Scientist: The starting design is a 63-residue minibinder: NKAEEILIKVIDEYENNRDEISADEAFKKLVKAFFKLQGKSPFSSFFKDKELKEIFYLFLFLN

Its target is an HD domain-containing protein from Micromonospora: MSEDQHAAAMRFVFEAGVLKRTALIGMILAAMEGADPARVTMLCVLHDTQETRTTDLPHIAKRYLTAAVTEYEAGETLEAIVARDADKLECLVQAVEYRHQGIDDVQRWIDSSRAALRTNSAHRLADAALTGRPLAWLTPPARPE

Folding the sequences together gives this model.
């Protein structure tokens, strides 16, 4: 993908709001890295599922949750590496949003999130997120017609 | 690669139609397209089970 396509992908991420943004970033990174996007999405979603939501799940579903947590925490498959990078890149996106809102001391948060990234694709997307002009990407679509 | 082609197409469609397509709609389209690109993985059989698929979509869209 080109630098312009990286910028478009991150604009999409910024405009998606808070609903499962880590999974969106994970799908983008998976496509860029040649990982399985469905598997990365599963890891992004299932590794952090709250225990109160899992109590009544069928036994087979709990086995898949356990497998997802195990793979994600081991951090050895490309899909697990991408899923963890998606989590860190979402933290960076959130820090950029806070900086736009006038919160001053987010640079350490940006720097630590960026330093944690393991894939080249995640670094390229972080660059796109940080070099975009202030928040034209966060201007909501305002006009319905 | 097919995943990258799908990604670029979805992003381009969203960028060119932002007044008509919400980011959430584009996200749902991307999820559906990528889950049709099944590879061999421990999770591919997860989506052959109707109840497990519905549970996953609940987790994805409720959180």
């Amino acid at each position: 993908m080109s630098e312009d396509q990286h910028a478009a992908a991150m604009r999409f991420v910024f405009e998606a709001g808070v609903l499962k943004r880590t999974a969106l970033i994970g799908m983008i990174l998976a496509a860029m890295e040649g990982a399985d996007p469905a598997r990365v999405t599963m890891l992004c979603v299932l590794h952090d599922t709250q225990e109160t939501r899992t109590t009544d799940l069928p036994h087979i579903a709990k086995r898949y949750l356990t497998a997802a947590v195990t793979e994600y925490e081991a951090g050895e498959t490309l899909e697990a590496i991408v899923a963890r990078d998606a989590d860190k890149l979402e933290c960076l996106v959130q820090a950029v949003e806070y900086r736009h809102q006038g919160i001053d001391d987010v640079q350490r948060w940006i720097d630590s999130s960026r330093a944690a990234l393991r894939t080249n694709s995640a670094h390229r997307l972080a660059d796109a997120a940080l070099t975009g002009r202030p928040l034209a990407w966060l201007t909501p679509p305002a006009r319905p017609e | 690669n097919k995943a990258e082609e799908i990604l670029i197409k979805v992003i381009d469609e969203y960028e060119n139609n932002r007044d008509e397509i919400s980011a959430d709609e584009a996200f749902k389209k991307l999820v559906k397209a990528f889950f049709k690109l099944q590879g061999k993985s421990p999770f591919s059989s997860f989506f052959k089970d109707k109840e497990l698929k519905e549970i996953f979509y609940l987790f994805l869209f409720l959180n």

How does the binder sit?

Colleague: The structures and binding outcomes here are all a model's predictions, not measurements. Four binder helices cover a largely hydrophobic surface. The first lays L7, I8 and I11 along target M1, A8, F12 and I28. The second gathers F27, L30, V31 and F34 around target M27. The third brings F43, F46 and F47 against target M42, and the fourth reaches target V45, P58 and I60. Each step makes replacements in the binder and is judged against the parent, the best design so far.

Scientist: Does I8T/L30K compromise predicted binding relative to the starting design?

Colleague: Yes, severely. In the parent, I8 rests on target M1 and Q5, and L30 on target M27. The variant has no reliable pose, so its contacts can't be read. Putting polar and charged groups in place of hydrophobic ones plausibly spoils the packing, but either replacement could be responsible.

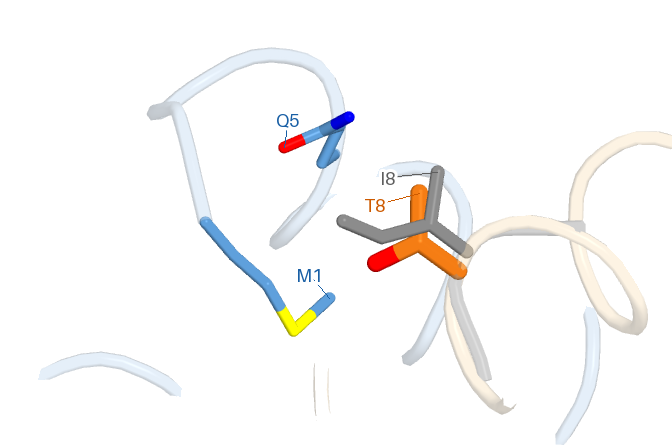
I8T beside target M1 and Q5, with the old side chain gray, the new one orange and target residues blue. Throughout, dashed lines are the polar contacts of just the one model drawn; the text follows the consensus of the predictions, so the two can differ.

Scientist: Compare E4L with the parent: which is predicted to bind more tightly?

Colleague: Neither; they look equivalent. E4 touches target M1 and hydrogen-bonds to its backbone. Leucine gives up that bond but adds packing on target A31 and M32, while binder L7 and I8 each lose a contact. The gains and losses may cancel, and the parent stays.

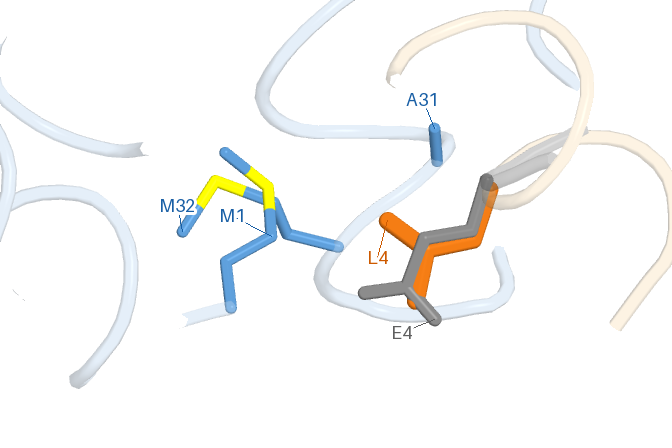
E4L with target M1, A31 and M32.

Scientist: Is E15T likely to gain or lose affinity?

Colleague: Likely neither; predicted affinity holds. Binder E15 forms a salt bridge with target R11 and lies against target A8, which threonine only grazes. Meanwhile, binder D24 gains a salt bridge with target K20. That may compensate, or the original bridge may contribute little. E15 stays.

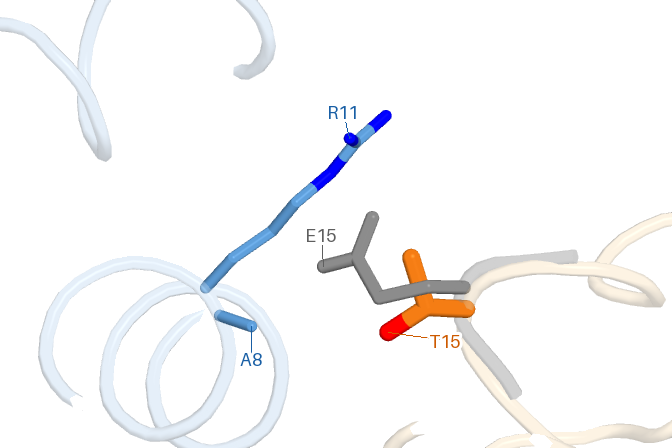
E15T with target A8 and R11.

Scientist: What's your best estimate for F43Y/L62K: does it strengthen, weaken or preserve binding?

Colleague: It strengthens it, by this estimate, and becomes the parent. F43 sits among target R39, M42, L43, Y64 and A68. Tyrosine keeps most of that packing, exchanges Y64 for A67, and hydrogen-bonds to target E71 and the A67 backbone. L62 only brushes target R53, and lysine finds no lasting partner. The tyrosine's hydroxyl is the more obvious explanation, though the two replacements aren't separated here.

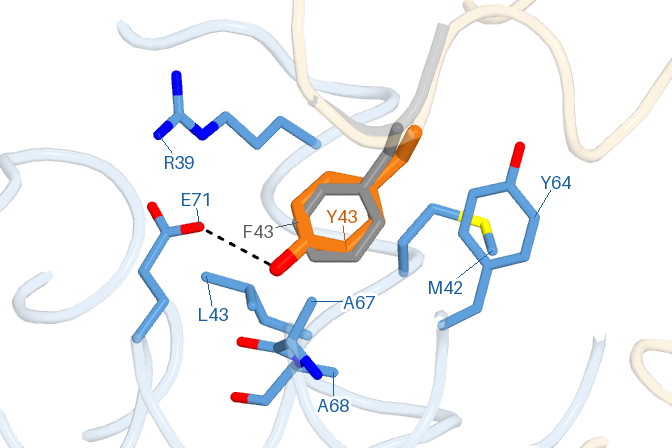
F43Y with target R39, M42, L43, Y64, A67, A68 and E71.

Scientist: Does L7F/F27W compromise binding relative to this parent?

Colleague: Yes, the predicted loss is large. At binder position 7, phenylalanine keeps target M1 and I28 but trades A31 for A9. At 27, tryptophan leaves target A23 and M27 for F12, V13 and I28, and hydrogen-bonds to the F12 backbone. Those contacts don't themselves explain the loss. Two larger side chains, both reaching I28, may crowd the interface.

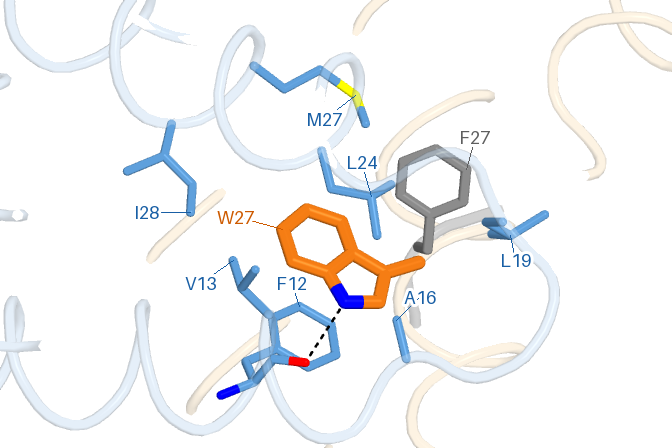
F27W with target F12, V13, L19, L24, M27 and I28.

Scientist: Between S41D and the parent, which should bind more tightly?

Colleague: The parent, by a wide predicted margin. S41 is a loop residue lying against target R39. Aspartate might seem a good partner for that arginine, but it loses the contact and ends up near target D36. Repulsion between the two carboxylates is a likely cause.

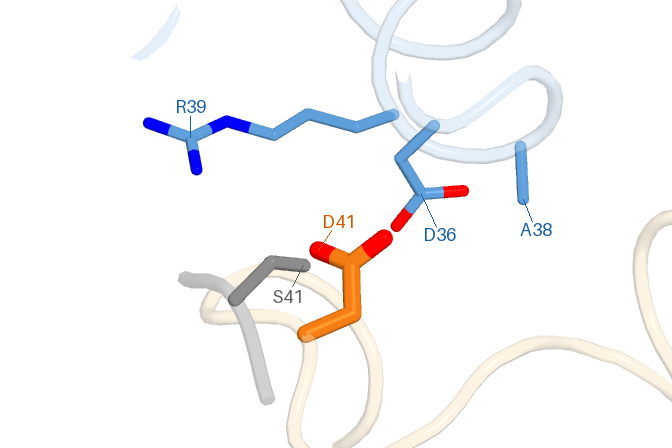
S41D with target D36, A38 and R39.

Scientist: Assess N1V: is it likely to gain or lose affinity?

Colleague: Neither, in the prediction, so it isn't adopted. N1 hydrogen-bonds to the backbone of target A31, whereas valine makes no consistent contact. A bond at the tip of the chain, where residues are often mobile, seems to be worth little.

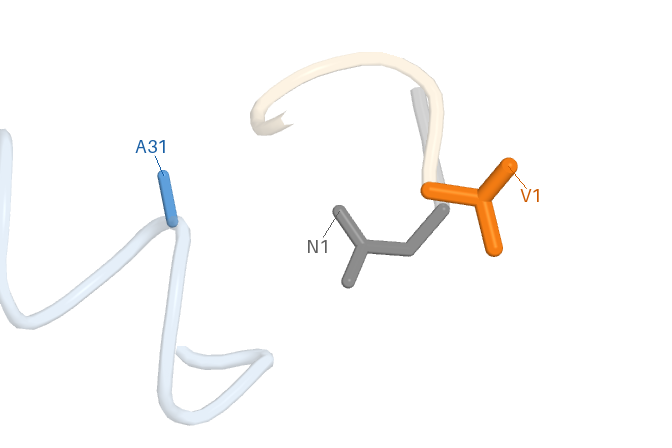
N1V with target A31.

Scientist: Would you estimate that Y43F/F46A strengthens, weakens or preserves binding?

Colleague: Weakens, by this estimate. Without the hydroxyl, binder position 43 loses its hydrogen bonds to target A67 and E71, and the ring also leaves R39 and L43. F46 covers target M42, L46 and Y64, while alanine reaches only Y64. Polar anchoring and hydrophobic packing go together, so the cost can't be divided between them.

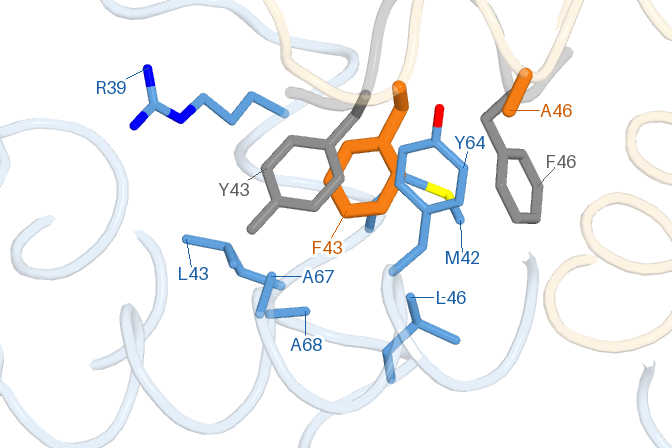
Y43F/F46A with target R39, M42, L43, L46, Y64, A67 and A68.

Scientist: Does R18Y compromise binding?

Colleague: No, it's predicted to match the parent, which stays. R18, in a binder loop, forms a salt bridge with target E15, and tyrosine makes no persistent contact. The bridge appears dispensable, perhaps because water competes well for charges at the edge of an interface.

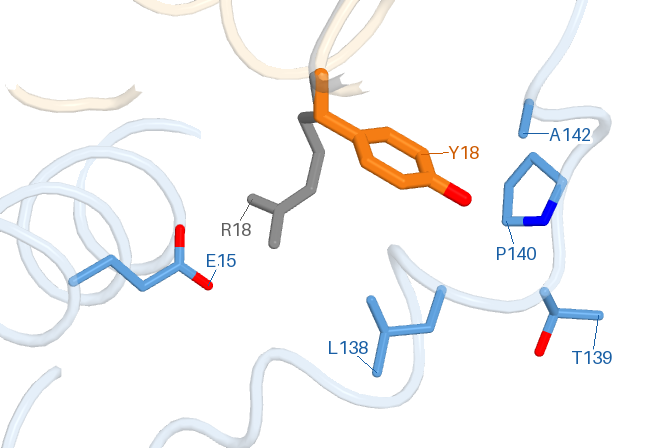
R18Y with target E15, L138 and P140.

Scientist: Compare Y43F/F59Y with the parent: which binds more tightly?

Colleague: The parent is expected to. This time F43 keeps all the tyrosine's packing partners and adds target L46 and Y64, but again lacks the hydrogen bonds. At binder position 59, tyrosine retains target T49 and R53 and loses L46. The result fits the idea that the hydroxyl at 43 matters, although F59Y could contribute too.

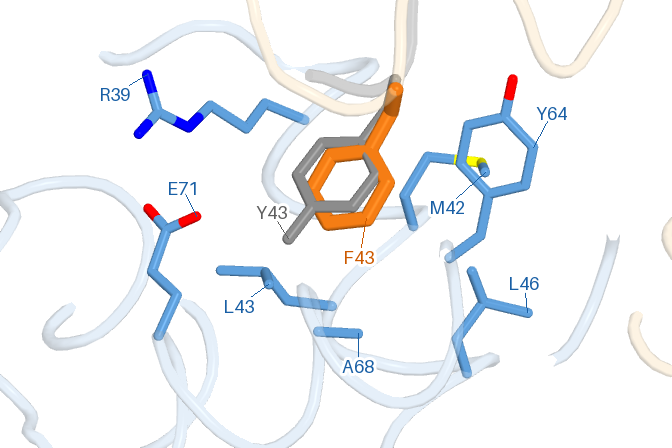
Y43F with target R39, M42, L43, L46, Y64, A68 and E71.

Scientist: Is L7Y/Y43P likely to gain or lose affinity?

Colleague: Likely to lose a great deal, and the model can't settle on a pose. L7 normally fits against target M1, I28 and A31, where tyrosine may be too large or polar. Proline removes the ring and hydroxyl of Y43 and constrains the backbone of the binder's third helix. Either could be damaging.

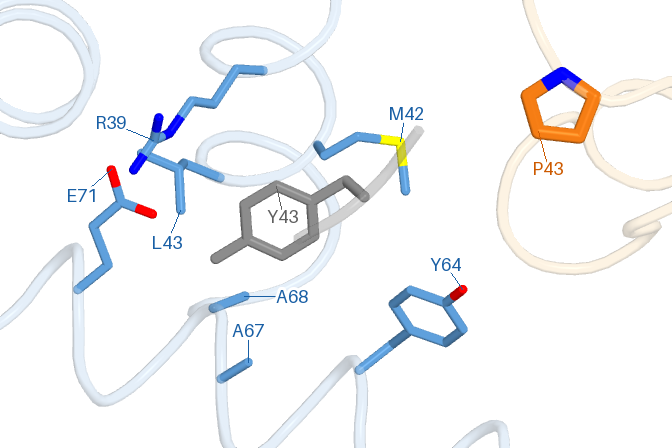
Y43P, with the variant laid onto the parent's pose, beside target R39, M42, L43, A67 and E71.

Scientist: Does Y43R strengthen, weaken or preserve binding, at your best estimate?

Colleague: It weakens predicted binding. Arginine gives up the tyrosine's whole set of contacts and forms a salt bridge with target E79 instead. Binder F35 also loses target T41 and M42, and binder L52 loses target A61. The interface seems to shift, and a new charge pair apparently can't replace a well-seated ring.

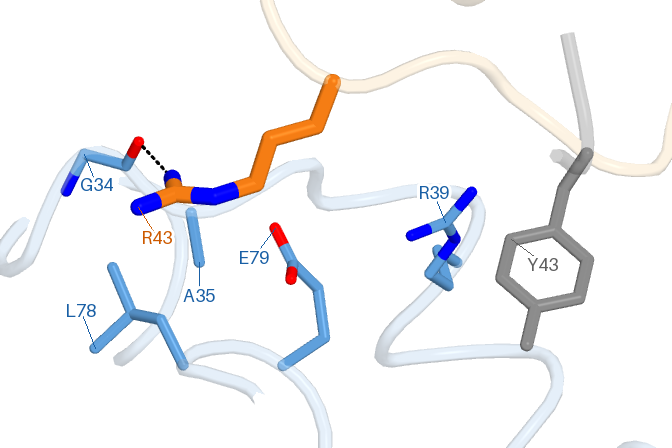
Y43R, with the old binder laid onto the new pose, beside target G34, R39, L78 and E79.

Scientist: Does L60D compromise binding relative to the parent?

Colleague: Yes, heavily, according to the prediction. L60, in the fourth helix, leans on target L19 and makes a backbone-to-backbone hydrogen bond with target K20. Aspartate loses that bond and hardly reaches either residue. The leucine probably holds the two backbones together through hydrophobic packing, which a short, charged side chain can't supply.

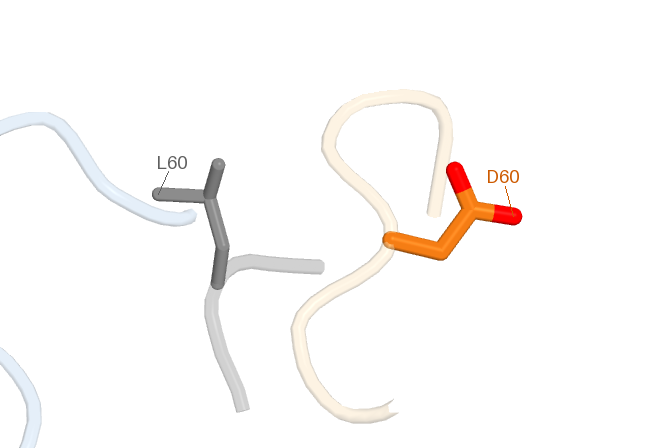
L60D, with the old binder laid onto the new pose and no target residue near enough to draw.

Scientist: Which should bind more tightly, I11Y/Y43M or the parent?

Colleague: The parent, and the computed gap is large. Tyrosine at binder position 11 keeps target A8 and F12 but loses A9, and binder E4, L7 and I8 each lose a contact, suggesting that the first helix is disturbed. Methionine at 43 retains only target R39 and M42, with no hydrogen bonds. Both sites deteriorate, so neither takes sole blame.

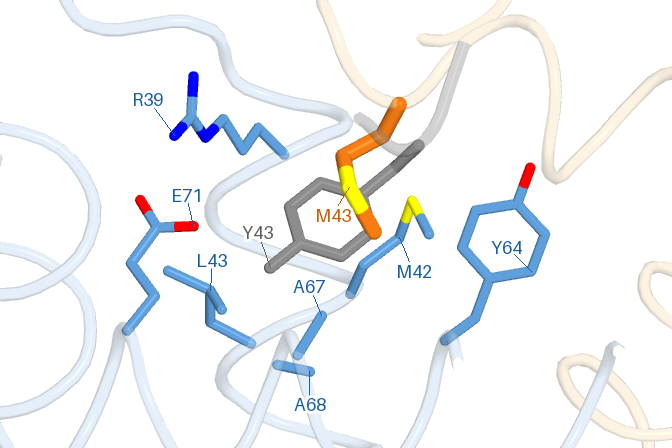
Y43M with target R39, M42, L43, A67, A68 and E71.

Scientist: Assess whether Y43V is likely to gain or lose affinity.

Colleague: A large loss is predicted. Of the tyrosine's partners, valine touches only target M42. It is too short to span the site and has no group to bond with target A67 or E71. Since this is a single replacement, it suggests that hydrophobicity alone isn't enough here.

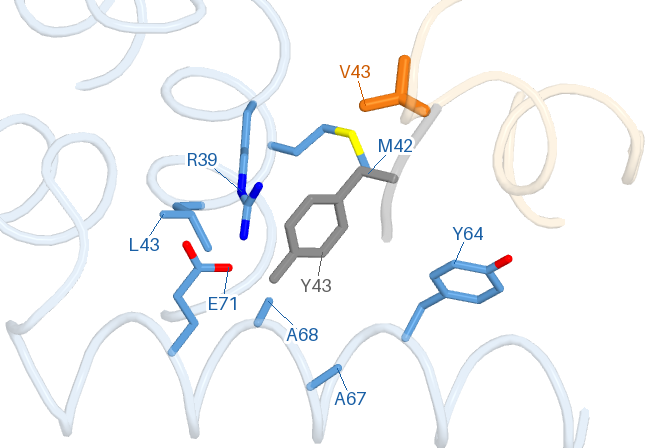
Y43V with target R39, M42, L43, A67, A68 and E71.

Scientist: And your estimate for F59L: stronger, weaker or preserved binding?

Colleague: Stronger, by this estimate, and it becomes the parent. F59 lies against target L46, T49 and R53, while leucine keeps only T49, so the contacts don't account for the gain. A smaller side chain may let the fourth helix settle more comfortably, but that is conjecture.

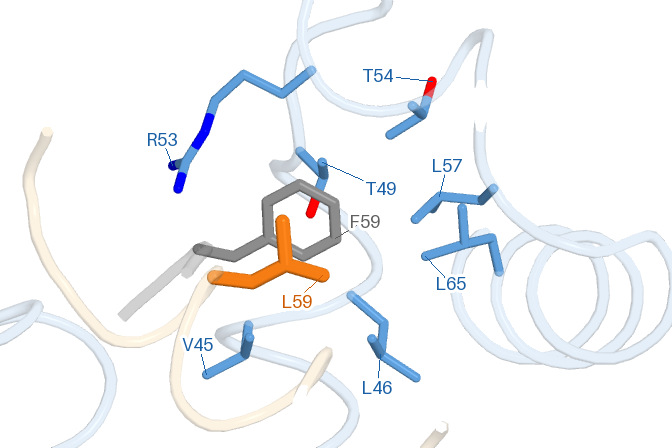
F59L with target V45, L46, T49, R53 and L57.

Scientist: Does F27R/F34Y compromise binding relative to that parent?

Colleague: No, it's a predicted improvement, and both replacements are carried forward. F27 contacts target L19, K20, A23, L24 and M27. Arginine keeps L19 and L24, adds target F12 and E15, and hydrogen-bonds to the backbones of both. Its long stem can pack while its tip donates hydrogen bonds. Y34 touches target M27 and P37 just as F34 does, and binder E51 and L52 gain target P58.

Arginine looks the likelier contributor, but it isn't tested alone. Tryptophan also bonds to the F12 backbone in the L7F/F27W variant, so that bond by itself guarantees nothing.

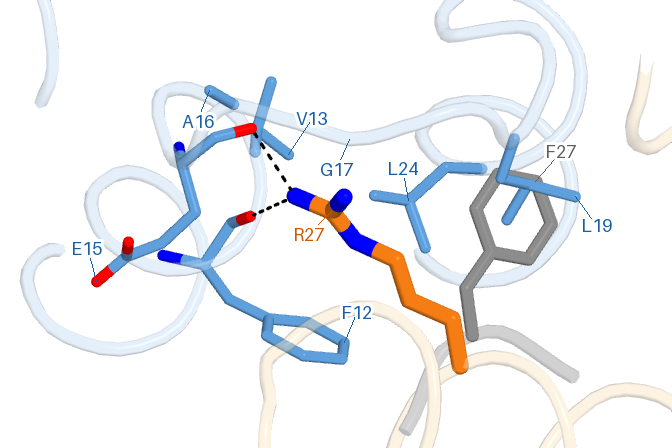
F27R with target F12, V13, E15, L19 and L24.

Scientist: Compare A23H with the parent: which is expected to bind more tightly?

Colleague: The parent is. Binder A23 rests on target E15. Histidine adds target F12 and A16 and bonds to the F12 backbone, but binder L7, Y14 and D24 each lose a contact, and the binder's E15 approaches the target's like-charged E15. The larger side chain may push its neighbours out of place, and it could compete with binder R27 for the same backbone.

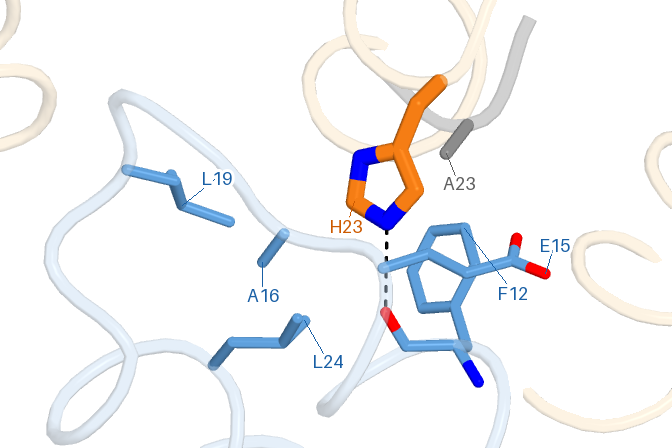
A23H with target F12, E15, A16, L19 and L24.

Scientist: Is E4Q/P42E likely to gain or lose affinity?

Colleague: Likely to lose it, in the prediction. Glutamine at binder position 4 keeps target M1 but loses A31. P42 only skims target R39 and Y64, whereas glutamate puts a negative charge near target E71, the partner of binder Y43. Binder S41 also loses target R39, and binder S45 loses its hydrogen bond to target Y64. I suspect P42E, through repulsion or a looser loop, but it isn't isolated.

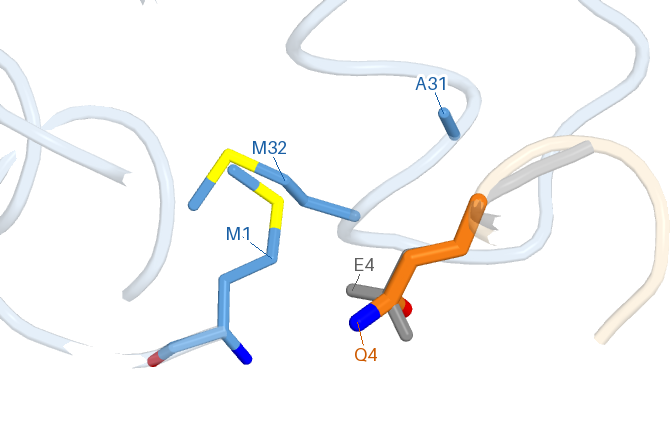
E4Q with target M1, A31 and M32.

Scientist: Which design comes out best overall?

Colleague: The one carrying F27R/F34Y/F43Y/F59L/L62K, which has a confidently modelled interface and is predicted to bind far better than the start: NKAEEILIKVIDEYENNRDEISADEARKKLVKAYFKLQGKSPYSSFFKDKELKEIFYLLLFKN

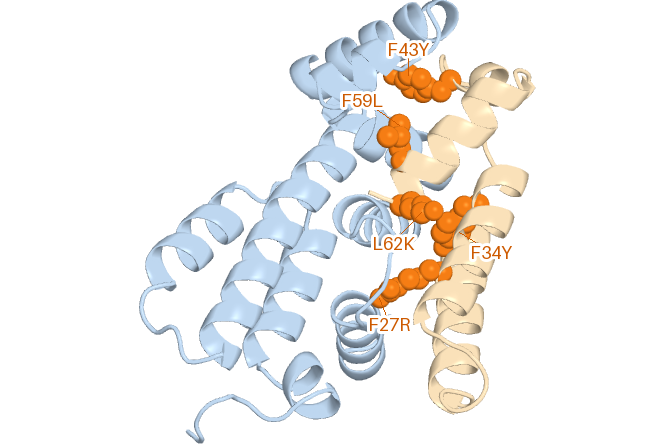
The final complex, with the target pale blue, the binder pale orange and side chains that differ from the start as orange spheres.

Scientist: So what does this target want from a binder?

Colleague: The predictions favor a hydrophobic interface with a few well-placed hydrogen bonds. The best-supported choice is tyrosine at binder position 43, with its ring against target M42 and L43 and its hydroxyl within reach of E71 and the A67 backbone. Binder F35, F46, F47 and F56 complete the packing around target M42.

They also favor leucine at binder position 60 against target L19, leucine over phenylalanine at 59, and a small residue at 23. Arginine at 27, reaching the backbones of target F12 and E15, is favored in combination with Y34. Aliphatic residues at binder positions 7, 8, 11 and 30 look worth keeping, though that evidence comes from paired replacements. Positions 1, 4, 15 and 18 tolerate at least some change, even at the cost of a hydrogen bond or salt bridge.

What the predictions disfavor is negative charge at binder position 41, near target D36, at 60, and probably at 42, near target E71. They also argue against giving up the ring at 43, or adding bulk that gains local contacts while unsettling the neighbours.